Interviewer: The starting design is a 67-residue minibinder against RNA polymerase subunit sigma-24 from unclassified Elusimicrobiota.

The target sequence is: MDFAELYDRYFDKVYNYVRYHVRLAAEADDVTGRIFEAALRGYETYDQARGPAQGWLFGIARNAVADWARGRNRRGEVSLDDAPEPADRDPRPPDALERKEERARLLDAIAGLDERSRDIIALKFSSGMNNREIAGLTGLGESNVGIIIFRAVKRMQADLEGGKI

The starting binder is: MSKKEVLLKMMKKIVDLEEMAEENGMSEEIQKKLAELLKIVYKEFKKYADPDDDFDLEDWLKLLGLA

Modelled complex:
């Protein structure tokens, strides 16, 4: 698989992973760009069949999000809270509005998770990796990954039920 | 109810107990024992799922009413 094929196959998945961590669309776009820039630079070394392309790419994605989070914590003066609203990628008007509201609720529920749970959920929901693959990427035991996901999804359900207005 | 459904129901109840124990400041030993029990029940539950493709996103969403 060449890099253009990798990009086309994984762009949406990586972007979704970033959006589960990064609220502002402009910041998510920047982090996503950095992920694929880093992936391009490392692709020759990777293409020596050193494991699944997805696991490798999401390792880069996790590092980029972690770097972003550390940088955000150090900076407090420049606010990006007034970034423009992200373009809605759901093209159908009545369904698009309803899907936007559902997506916002899901993102809010994910934001209520602790950082480890959020990362595991983001990997599971964005990439389609199985628990064994996520365990290999995160250094956790496979059963622990499954339990973290189960607890997190159950907490998300409770938040969505209890937070309805 | 199938054995898979019973185990899933047990997992939900154990997580409820974990949350109750944490919110009410129950002992560290109680919280650890609940986590250990959840792990045991989860491993039994996995025997009824695909070992390499546990629950996918859609399965989890449907299970928890988010689909």
């Amino acid at each position: 698989m060449d890099f253009a094929e990798l990009y086309d196959r994984y762009f949406d998945k990586v972007y979704n992973y970033v959006r589960y961590h990064v609220r502002l669309a402009a910041e998510a776009d920047d982090v996503t760009g950095r992920i694929f820039e880093a992936a391009l630079r490392g692709y020759e070394t990777y293409d020596q069949a050193r494991g699944p392309a997805q696991g490798w790419l999401f390792g880069i994605a996790r590092n980029a999000v972690a770097d972003w989070a550390r940088g955000r914590n150090r900076r407090g003066e420049v606010s990006l809270d007034d970034a423009p609203e992200p373009a809605d990628r759901d093209p159908r008007p009545p369904d698009a509005l309803e899907r936007k509201e559902e997506r916002a609720r899901l993102l809010d529920a994910i934001a209520g998770l602790d950082e480890r749970s959020r990362d595991i959920i983001a990997l599971k929901f964005s990439s389609g990796m199985n628990n064994r693959e996520i365990a290999g990427l995160t250094g956790l035991g496979e059963s622990n990954v499954g339990i973290i996901i189960f607890r997190a999804v159950k907490r998300m359900q409770a938040d969505l039920e209890g937070g309805k207005i | 109810m199938s054995k898979k459904e019973v185990l899933l129901k047990m997992m939900k109840k154990i997580v409820d107990l974990e949350e109750m124990a944490e919110e009410n400041g129950m002992s560290e030993e109680i919280q650890k024992k609940l986590a250990e029990l959840l792990k045991i029940v989860y491993k039994e539950f996995k025997k009824y799922a695909d070992p390499d493709d546990d629950f996918d996103l859609e399965d989890w969403l449907k299970l928890l009413g988010l689909a």

How does it sit?

Designer: The complexes are predicted structures, and every effect on binding is computed from them, not measured. The binder's first helix lies over target Phe150, with salt bridges to target Arg151 and Lys154. Its second helix covers target Ile147, an acidic loop meets target Asn130 through Arg132, and its third helix rests on target Phe125, Ile149 and Val153. All mutations are in the binder, and any residue numbered above 67 is the target's.

Interviewer: What happens with Val15→Leu + Leu64→Arg?

Designer: Val15 nestles against Phe150, Arg151 and Lys154, while Leu64 touches Val153 and Gln157. Predicted affinity is far lower, and the binder has no reliable placement. Leucine may crowd a snug site, or arginine may bring charge to a partly nonpolar patch.

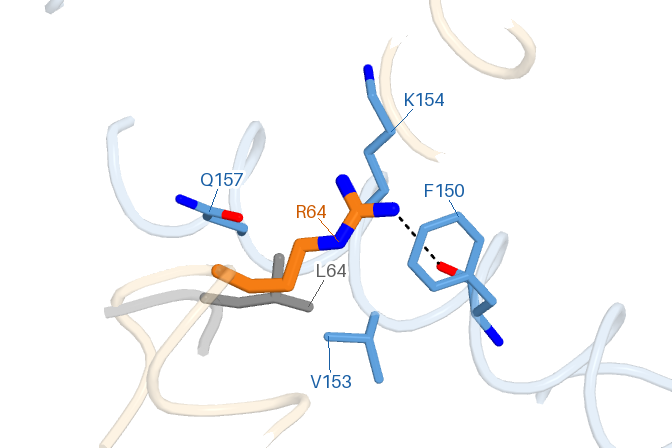
Leu64→Arg near target Val153 and Gln157, with the old side chain gray, the new one orange and target residues blue. These views use one predicted model apiece and draw its polar contacts as dashes; the text counts only contacts that most of the models share.

Interviewer: And Met11→Phe + Asp52→Gln?

Designer: Met11 leans on Phe150. Asp52 has a salt bridge to Arg132 and a backbone hydrogen bond with Asn130. The modelled interface deteriorates sharply, leaving no trustworthy arrangement. Glutamine lacks the charge for that bridge, and a rigid ring may fit less easily than methionine.

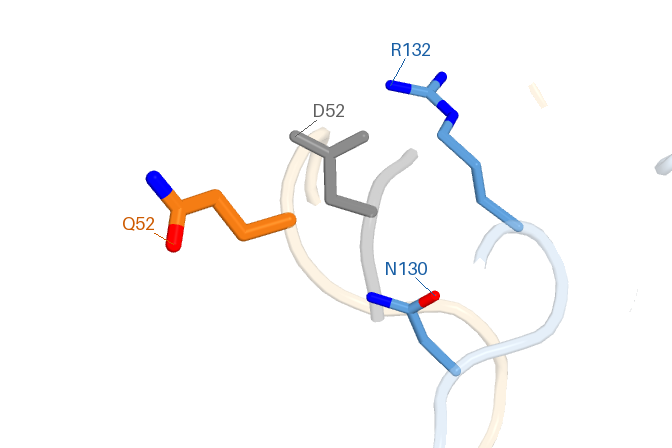
Asp52→Gln beside target Asn130 and Arg132.

Interviewer: What about Glu18→Arg + Lys39→Arg?

Designer: Glu18 pairs with Arg151, and Lys39 rests against Ile147. This is expected to be a much weaker binder, with an uncertain position. Repulsion between Arg18 and Arg151 is plausible, though the mutations are not separated.

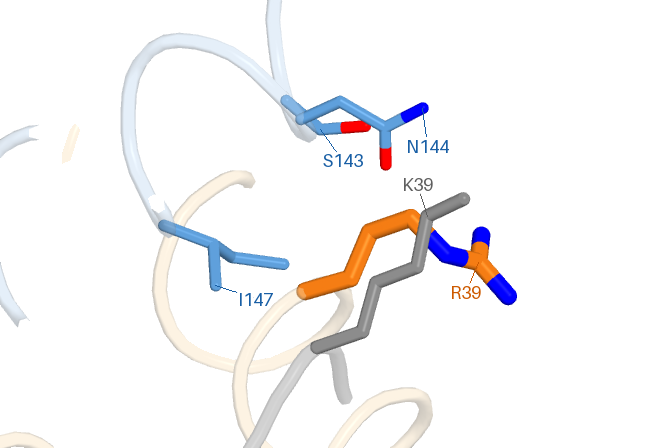
Lys39→Arg near target Ser143, Asn144 and Ile147.

Interviewer: How does Glu18→Tyr + Asp52→Glu fare?

Designer: The original acids form salt bridges with Arg151 and Arg132, respectively. The pair is predicted to be strongly deleterious, and no dependable complex emerges. Tyrosine removes a charge, while glutamate keeps one but may reach too far.

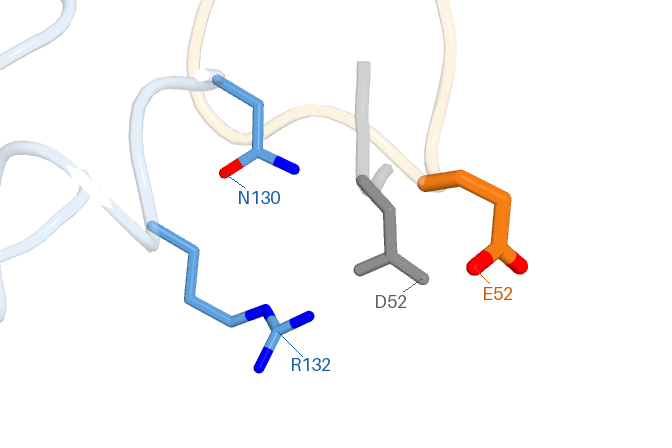
Asp52→Glu by target Asn130 and Arg132, with the variant overlaid on the earlier pose.

Interviewer: Met11→Val + Leu64→Asp?

Designer: Met11 contacts Phe150, and Leu64 contacts Val153 and Gln157. Predicted affinity is much lower, with no settled binding mode. Valine may fall short of the ring, and aspartate is probably costly to bury against Val153.

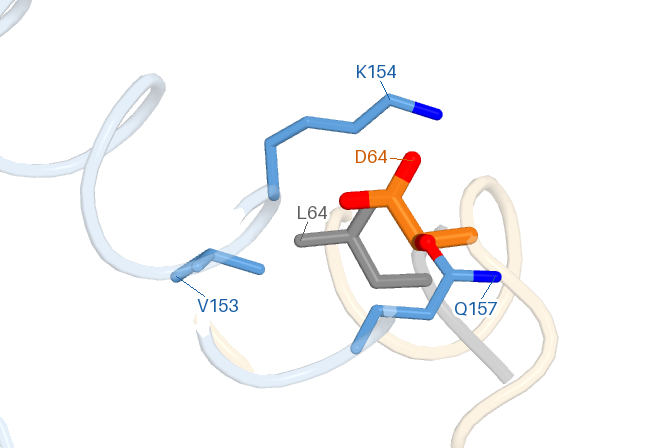
Leu64→Asp near target Val153, Lys154 and Gln157.

Interviewer: What does Lys12→Ala + Leu63→Glu do?

Designer: Lys12 lies along Phe150 and Lys154, whereas Leu63 has no lasting target contact. The change is predicted to be roughly neutral, so the baseline stays. The binder shifts: Ala12 touches only Lys154, and Glu63 finds no steady partner. Asp54 loses its hydrogen bond to Asn131 and Trp60 leaves Ile149, but new packing by Phe55, Leu57 and Leu66 may compensate.

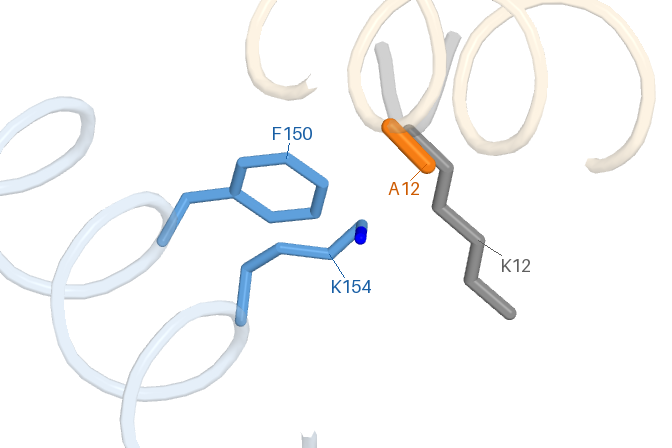
Lys12→Ala beside target Phe150 and Lys154.

Interviewer: And Met11→Tyr + Tyr42→Trp?

Designer: Met11 sits on Phe150. Tyr42 hydrogen-bonds to Asn131 and covers Ser143, Gly146 and Ile147. The modelled interface deteriorates greatly, and the binder cannot be placed with confidence. Either larger side chain might hold the helices apart.

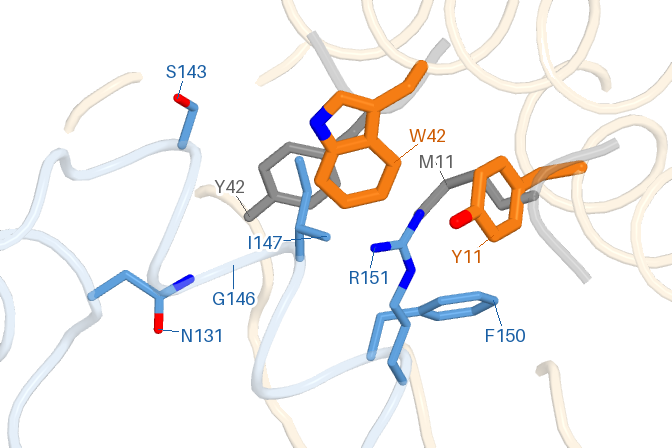
Met11→Tyr + Tyr42→Trp around target Asn131, Gly146, Ile147 and Phe150.

Interviewer: What about Leu38→Phe + Leu57→Phe?

Designer: Leu38 touches Ile147 and Arg151, and Leu57 touches Phe125. Predicted affinity is lower. Phe38 trades Arg151 for Phe150, while Phe57 keeps its partner. The acidic loop gains contacts, but Lys39 leaves Ile147 and Lys46 loses its salt bridge to Glu142. The added bulk may displace the second helix.

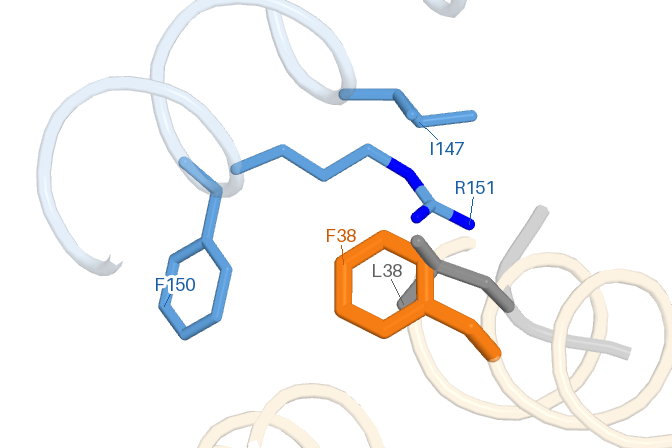
Leu38→Phe among target Ile147, Phe150 and Arg151.

Interviewer: Glu18→Asp + Asp54→Ala?

Designer: Glu18 bridges to Arg151, and Asp54 hydrogen-bonds to Asn131. A far weaker binder is expected, and its position is unresolved. Alanine cannot make a side-chain hydrogen bond, which may loosen the loop, and the shorter acid at 18 could contribute.

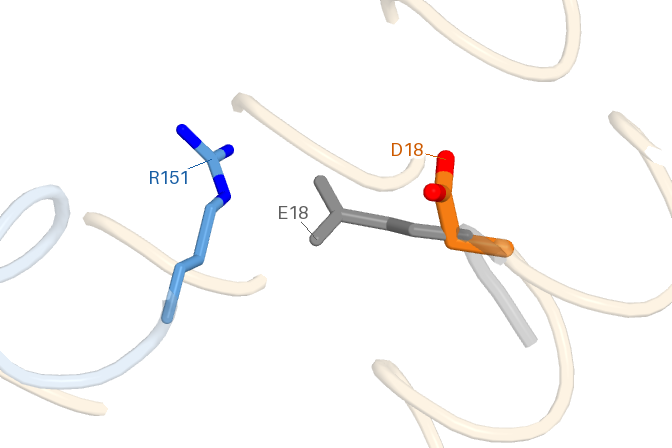
Glu18→Asp near target Arg151, with the variant superimposed on the earlier pose.

Interviewer: And Glu18→Asp + Asp52→Leu?

Designer: Glu18 again starts at Arg151, and Asp52 at Asn130 and Arg132. This pair is predicted to be deleterious. Asp18 keeps the salt bridge, but Leu52 makes no consistent contact. The Asp54 bond to Asn131 also goes, as does Trp60's contact with Phe150. That suggests a loosened loop matters more here than the shortened acid.

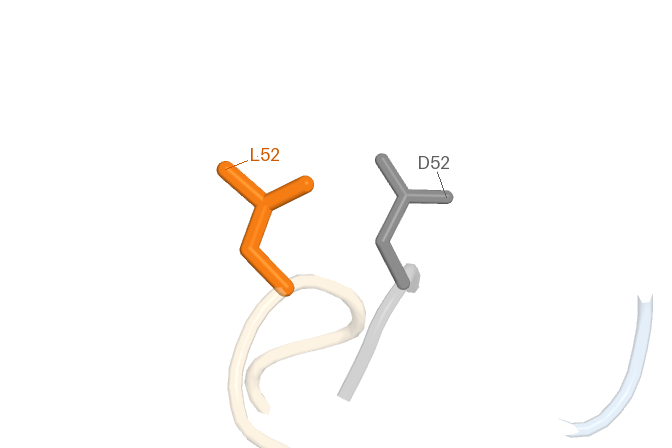
Asp52→Leu, with the old binder overlaid on the new pose.

Interviewer: How about Tyr42→Leu + Asp52→Glu?

Designer: Tyr42 spans Asn131, Ser143, Gly146 and Ile147, and Asp52 holds Asn130 and Arg132. Predicted affinity is far lower, without a credible bound arrangement. Both mutations may disturb the grip around Asn131.

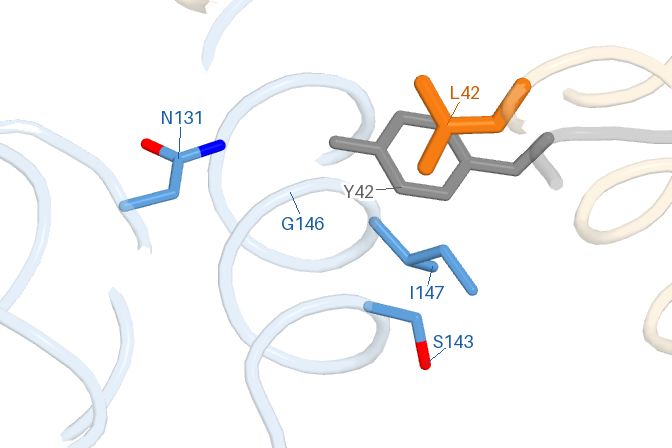
Tyr42→Leu near target Asn131, Ser143, Gly146 and Ile147.

Interviewer: What happens with Tyr42→His + Trp60→Met?

Designer: Tyr42 has those same partners, and Trp60 lies against Ile149, Phe150 and Val153. The modelled interface improves, and this variant becomes the baseline. His42 keeps Ser143 and Ile147, while Met60 reaches Lys124, Phe125, Ile149 and Val153. Lys46 loses its salt bridge, but the Asp52 backbone now hydrogen-bonds to the backbones of Asn131 and Arg132. Smaller side chains may let the loop settle closer, though neither mutation can take sole credit.

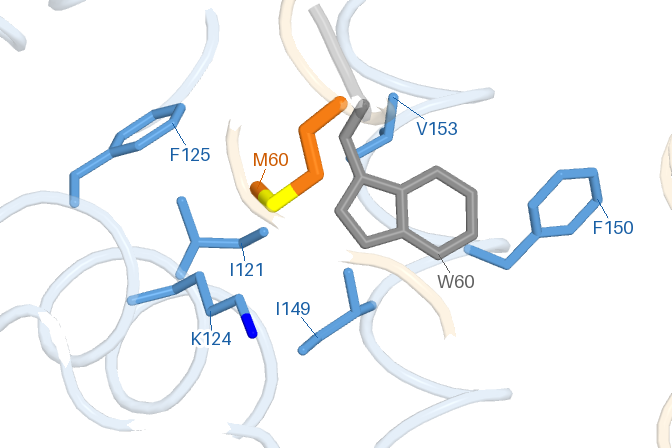
Trp60→Met among target Lys124, Phe125, Ile149, Phe150 and Val153.

Interviewer: From there, Asp16→Glu + Met60→Trp?

Designer: Asp16 forms a salt bridge with Lys154, and Met60 occupies the patch just described. The variant is expected to be a weaker binder. Glu16 has no stable partner, and Trp60 gains Phe150 but gives up Lys124. The lost bridge or the bulky ring could be responsible.

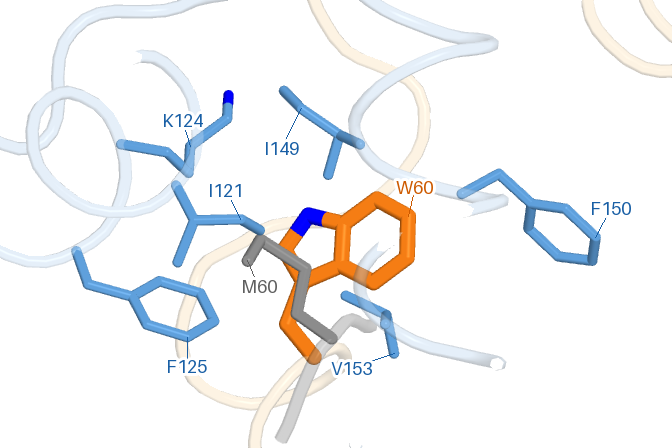
Met60→Trp near target Lys124, Phe125, Ile149, Phe150 and Val153.

Interviewer: And Glu19→Thr + Leu66→Tyr?

Designer: In the baseline, Glu19 only grazes Arg155, and Leu66 touches Leu97. Predicted affinity is higher, so both mutations are carried forward. Thr19 has no persistent contact, while Tyr66 rests on Leu160. The ring may cover that nonpolar surface better, although an indirect effect of Thr19 remains possible.

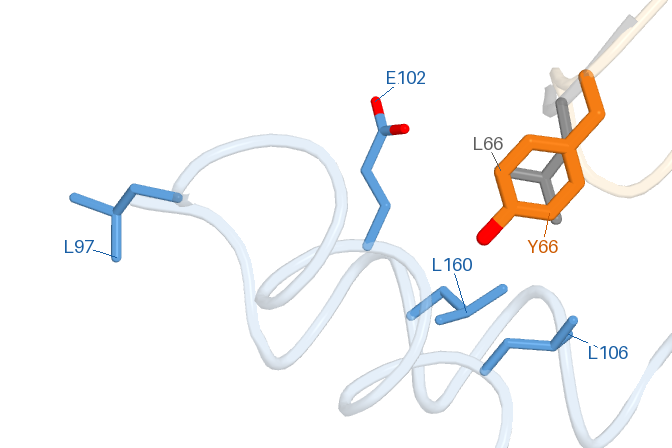
Leu66→Tyr with target Leu97, Glu102, Leu106 and Leu160.

Interviewer: What does Met60→Trp + Leu64→Phe do?

Designer: Met60 contacts Lys124, Phe125, Ile149 and Val153, and Leu64 now meets Val153, Met156 and Gln157. The modelled interface deteriorates markedly. Trp60 loses Lys124, Phe64 moves to Leu106 and Leu160, and the Asp52 backbone bonds to Asn131 and Arg132 disappear. The rings may wedge the third helix outward and pull the loop along.

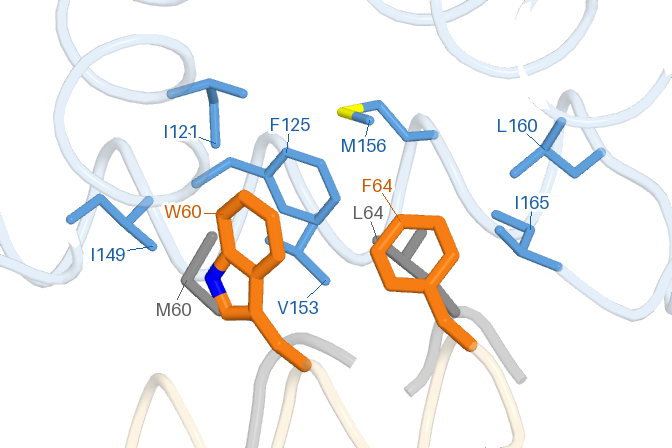
Met60→Trp + Leu64→Phe around target Phe125, Ile149, Val153, Met156 and Leu160.

Interviewer: Asp16→Glu + His42→Tyr?

Designer: Asp16 pairs with Lys154, and His42 touches Ser143 and Ile147. Predicted affinity is much lower. Glu16 again loses the bridge. Tyr42 adds Gly146, but Lys46 loses a hydrogen bond to Ser143, Asp52 loses its backbone bond to Asn131, and Lys12 leaves Phe150. Extra length at either position may upset the polar contacts.

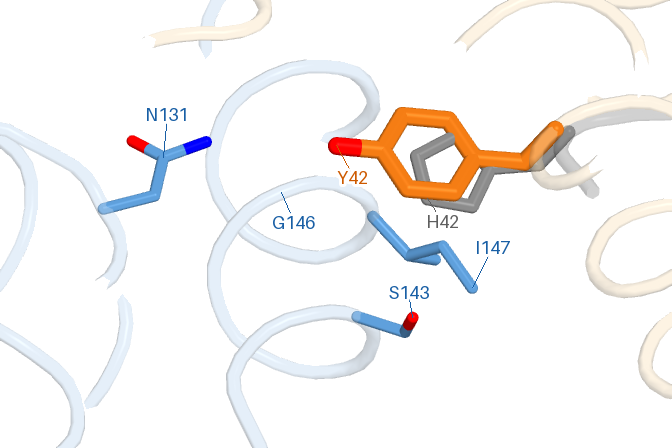
His42→Tyr beside target Asn131, Ser143, Gly146 and Ile147.

Interviewer: What about His42→Tyr + Leu64→Phe?

Designer: His42 lies on Ser143 and Ile147, and Leu64 on Val153, Met156 and Gln157. The combination is predicted to be highly deleterious, with no convincing placement. Crowding is possible, but there are no reliable contacts to show it.

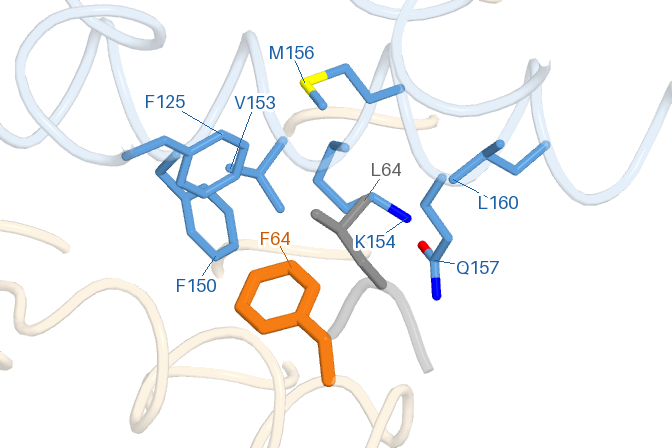
Leu64→Phe near target Val153, Met156 and Gln157, with the variant laid over the earlier pose.

Interviewer: And Asp54→Gln + Met60→Trp?

Designer: Asp54 hydrogen-bonds to Asn131, and Met60 sits among Lys124, Phe125, Ile149 and Val153. This is expected to be a much weaker binder, and its orientation is uncertain. Glutamine may misalign the loop's bond, or tryptophan may overfill the patch.

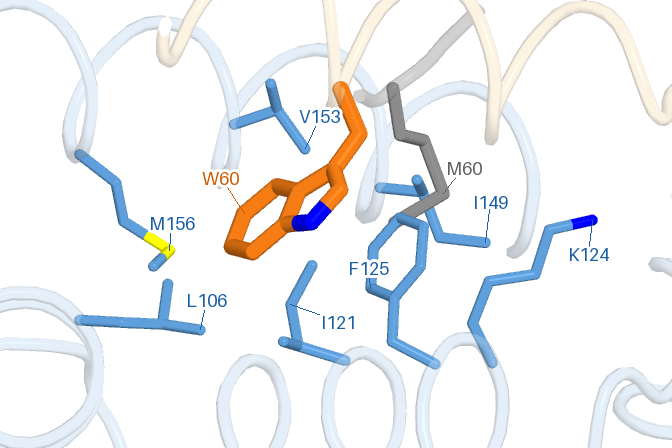
Met60→Trp amid target Ile121, Lys124, Phe125, Ile149 and Val153.

Interviewer: Which design comes out best overall?

Designer: The one carrying Glu19→Thr + Tyr42→His + Trp60→Met + Leu66→Tyr. Its predicted affinity is far higher than the starting design's, and its interface is modelled with confidence.

Its sequence is: MSKKEVLLKMMKKIVDLETMAEENGMSEEIQKKLAELLKIVHKEFKKYADPDDDFDLEDMLKLLGYA

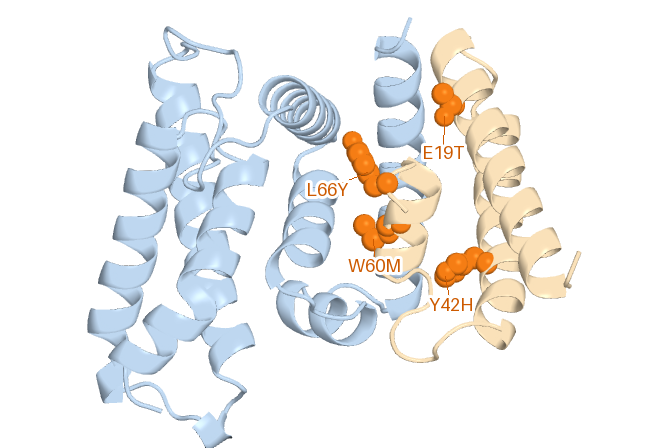
The final complex, with the target pale blue, the binder pale orange and side chains that differ from the start as orange spheres.

Interviewer: So what does this target want from a binder?

Designer: The predictions favor a nonpolar center built from moderately sized side chains. Binder Leu8, Met11, Val15 and Phe55 gather around target Phe150, while Leu57, Met60, Leu63 and Leu64 cover the surface formed by Phe125, Ile149 and Val153. A compact histidine at 42 suits Ser143 and Ile147, and Tyr66 extends the packing to Leu160.

Around that center, they favor acids facing the target's positive charges: Asp16 with Lys154, Glu18 with Arg151, Asp52 with Arg132 and Asp53 with Lys124. Asp54 and the loop backbone add hydrogen bonds at Asn131.

They disfavor variants that remove or lengthen the aspartates at 16, 52 and 54, drop the negative charge at 18, replace Met11, put charge at 64, or add bulk at 15, 38, 42, 60 or 64. Because the mutations come in pairs, each preference at a single position remains an inference.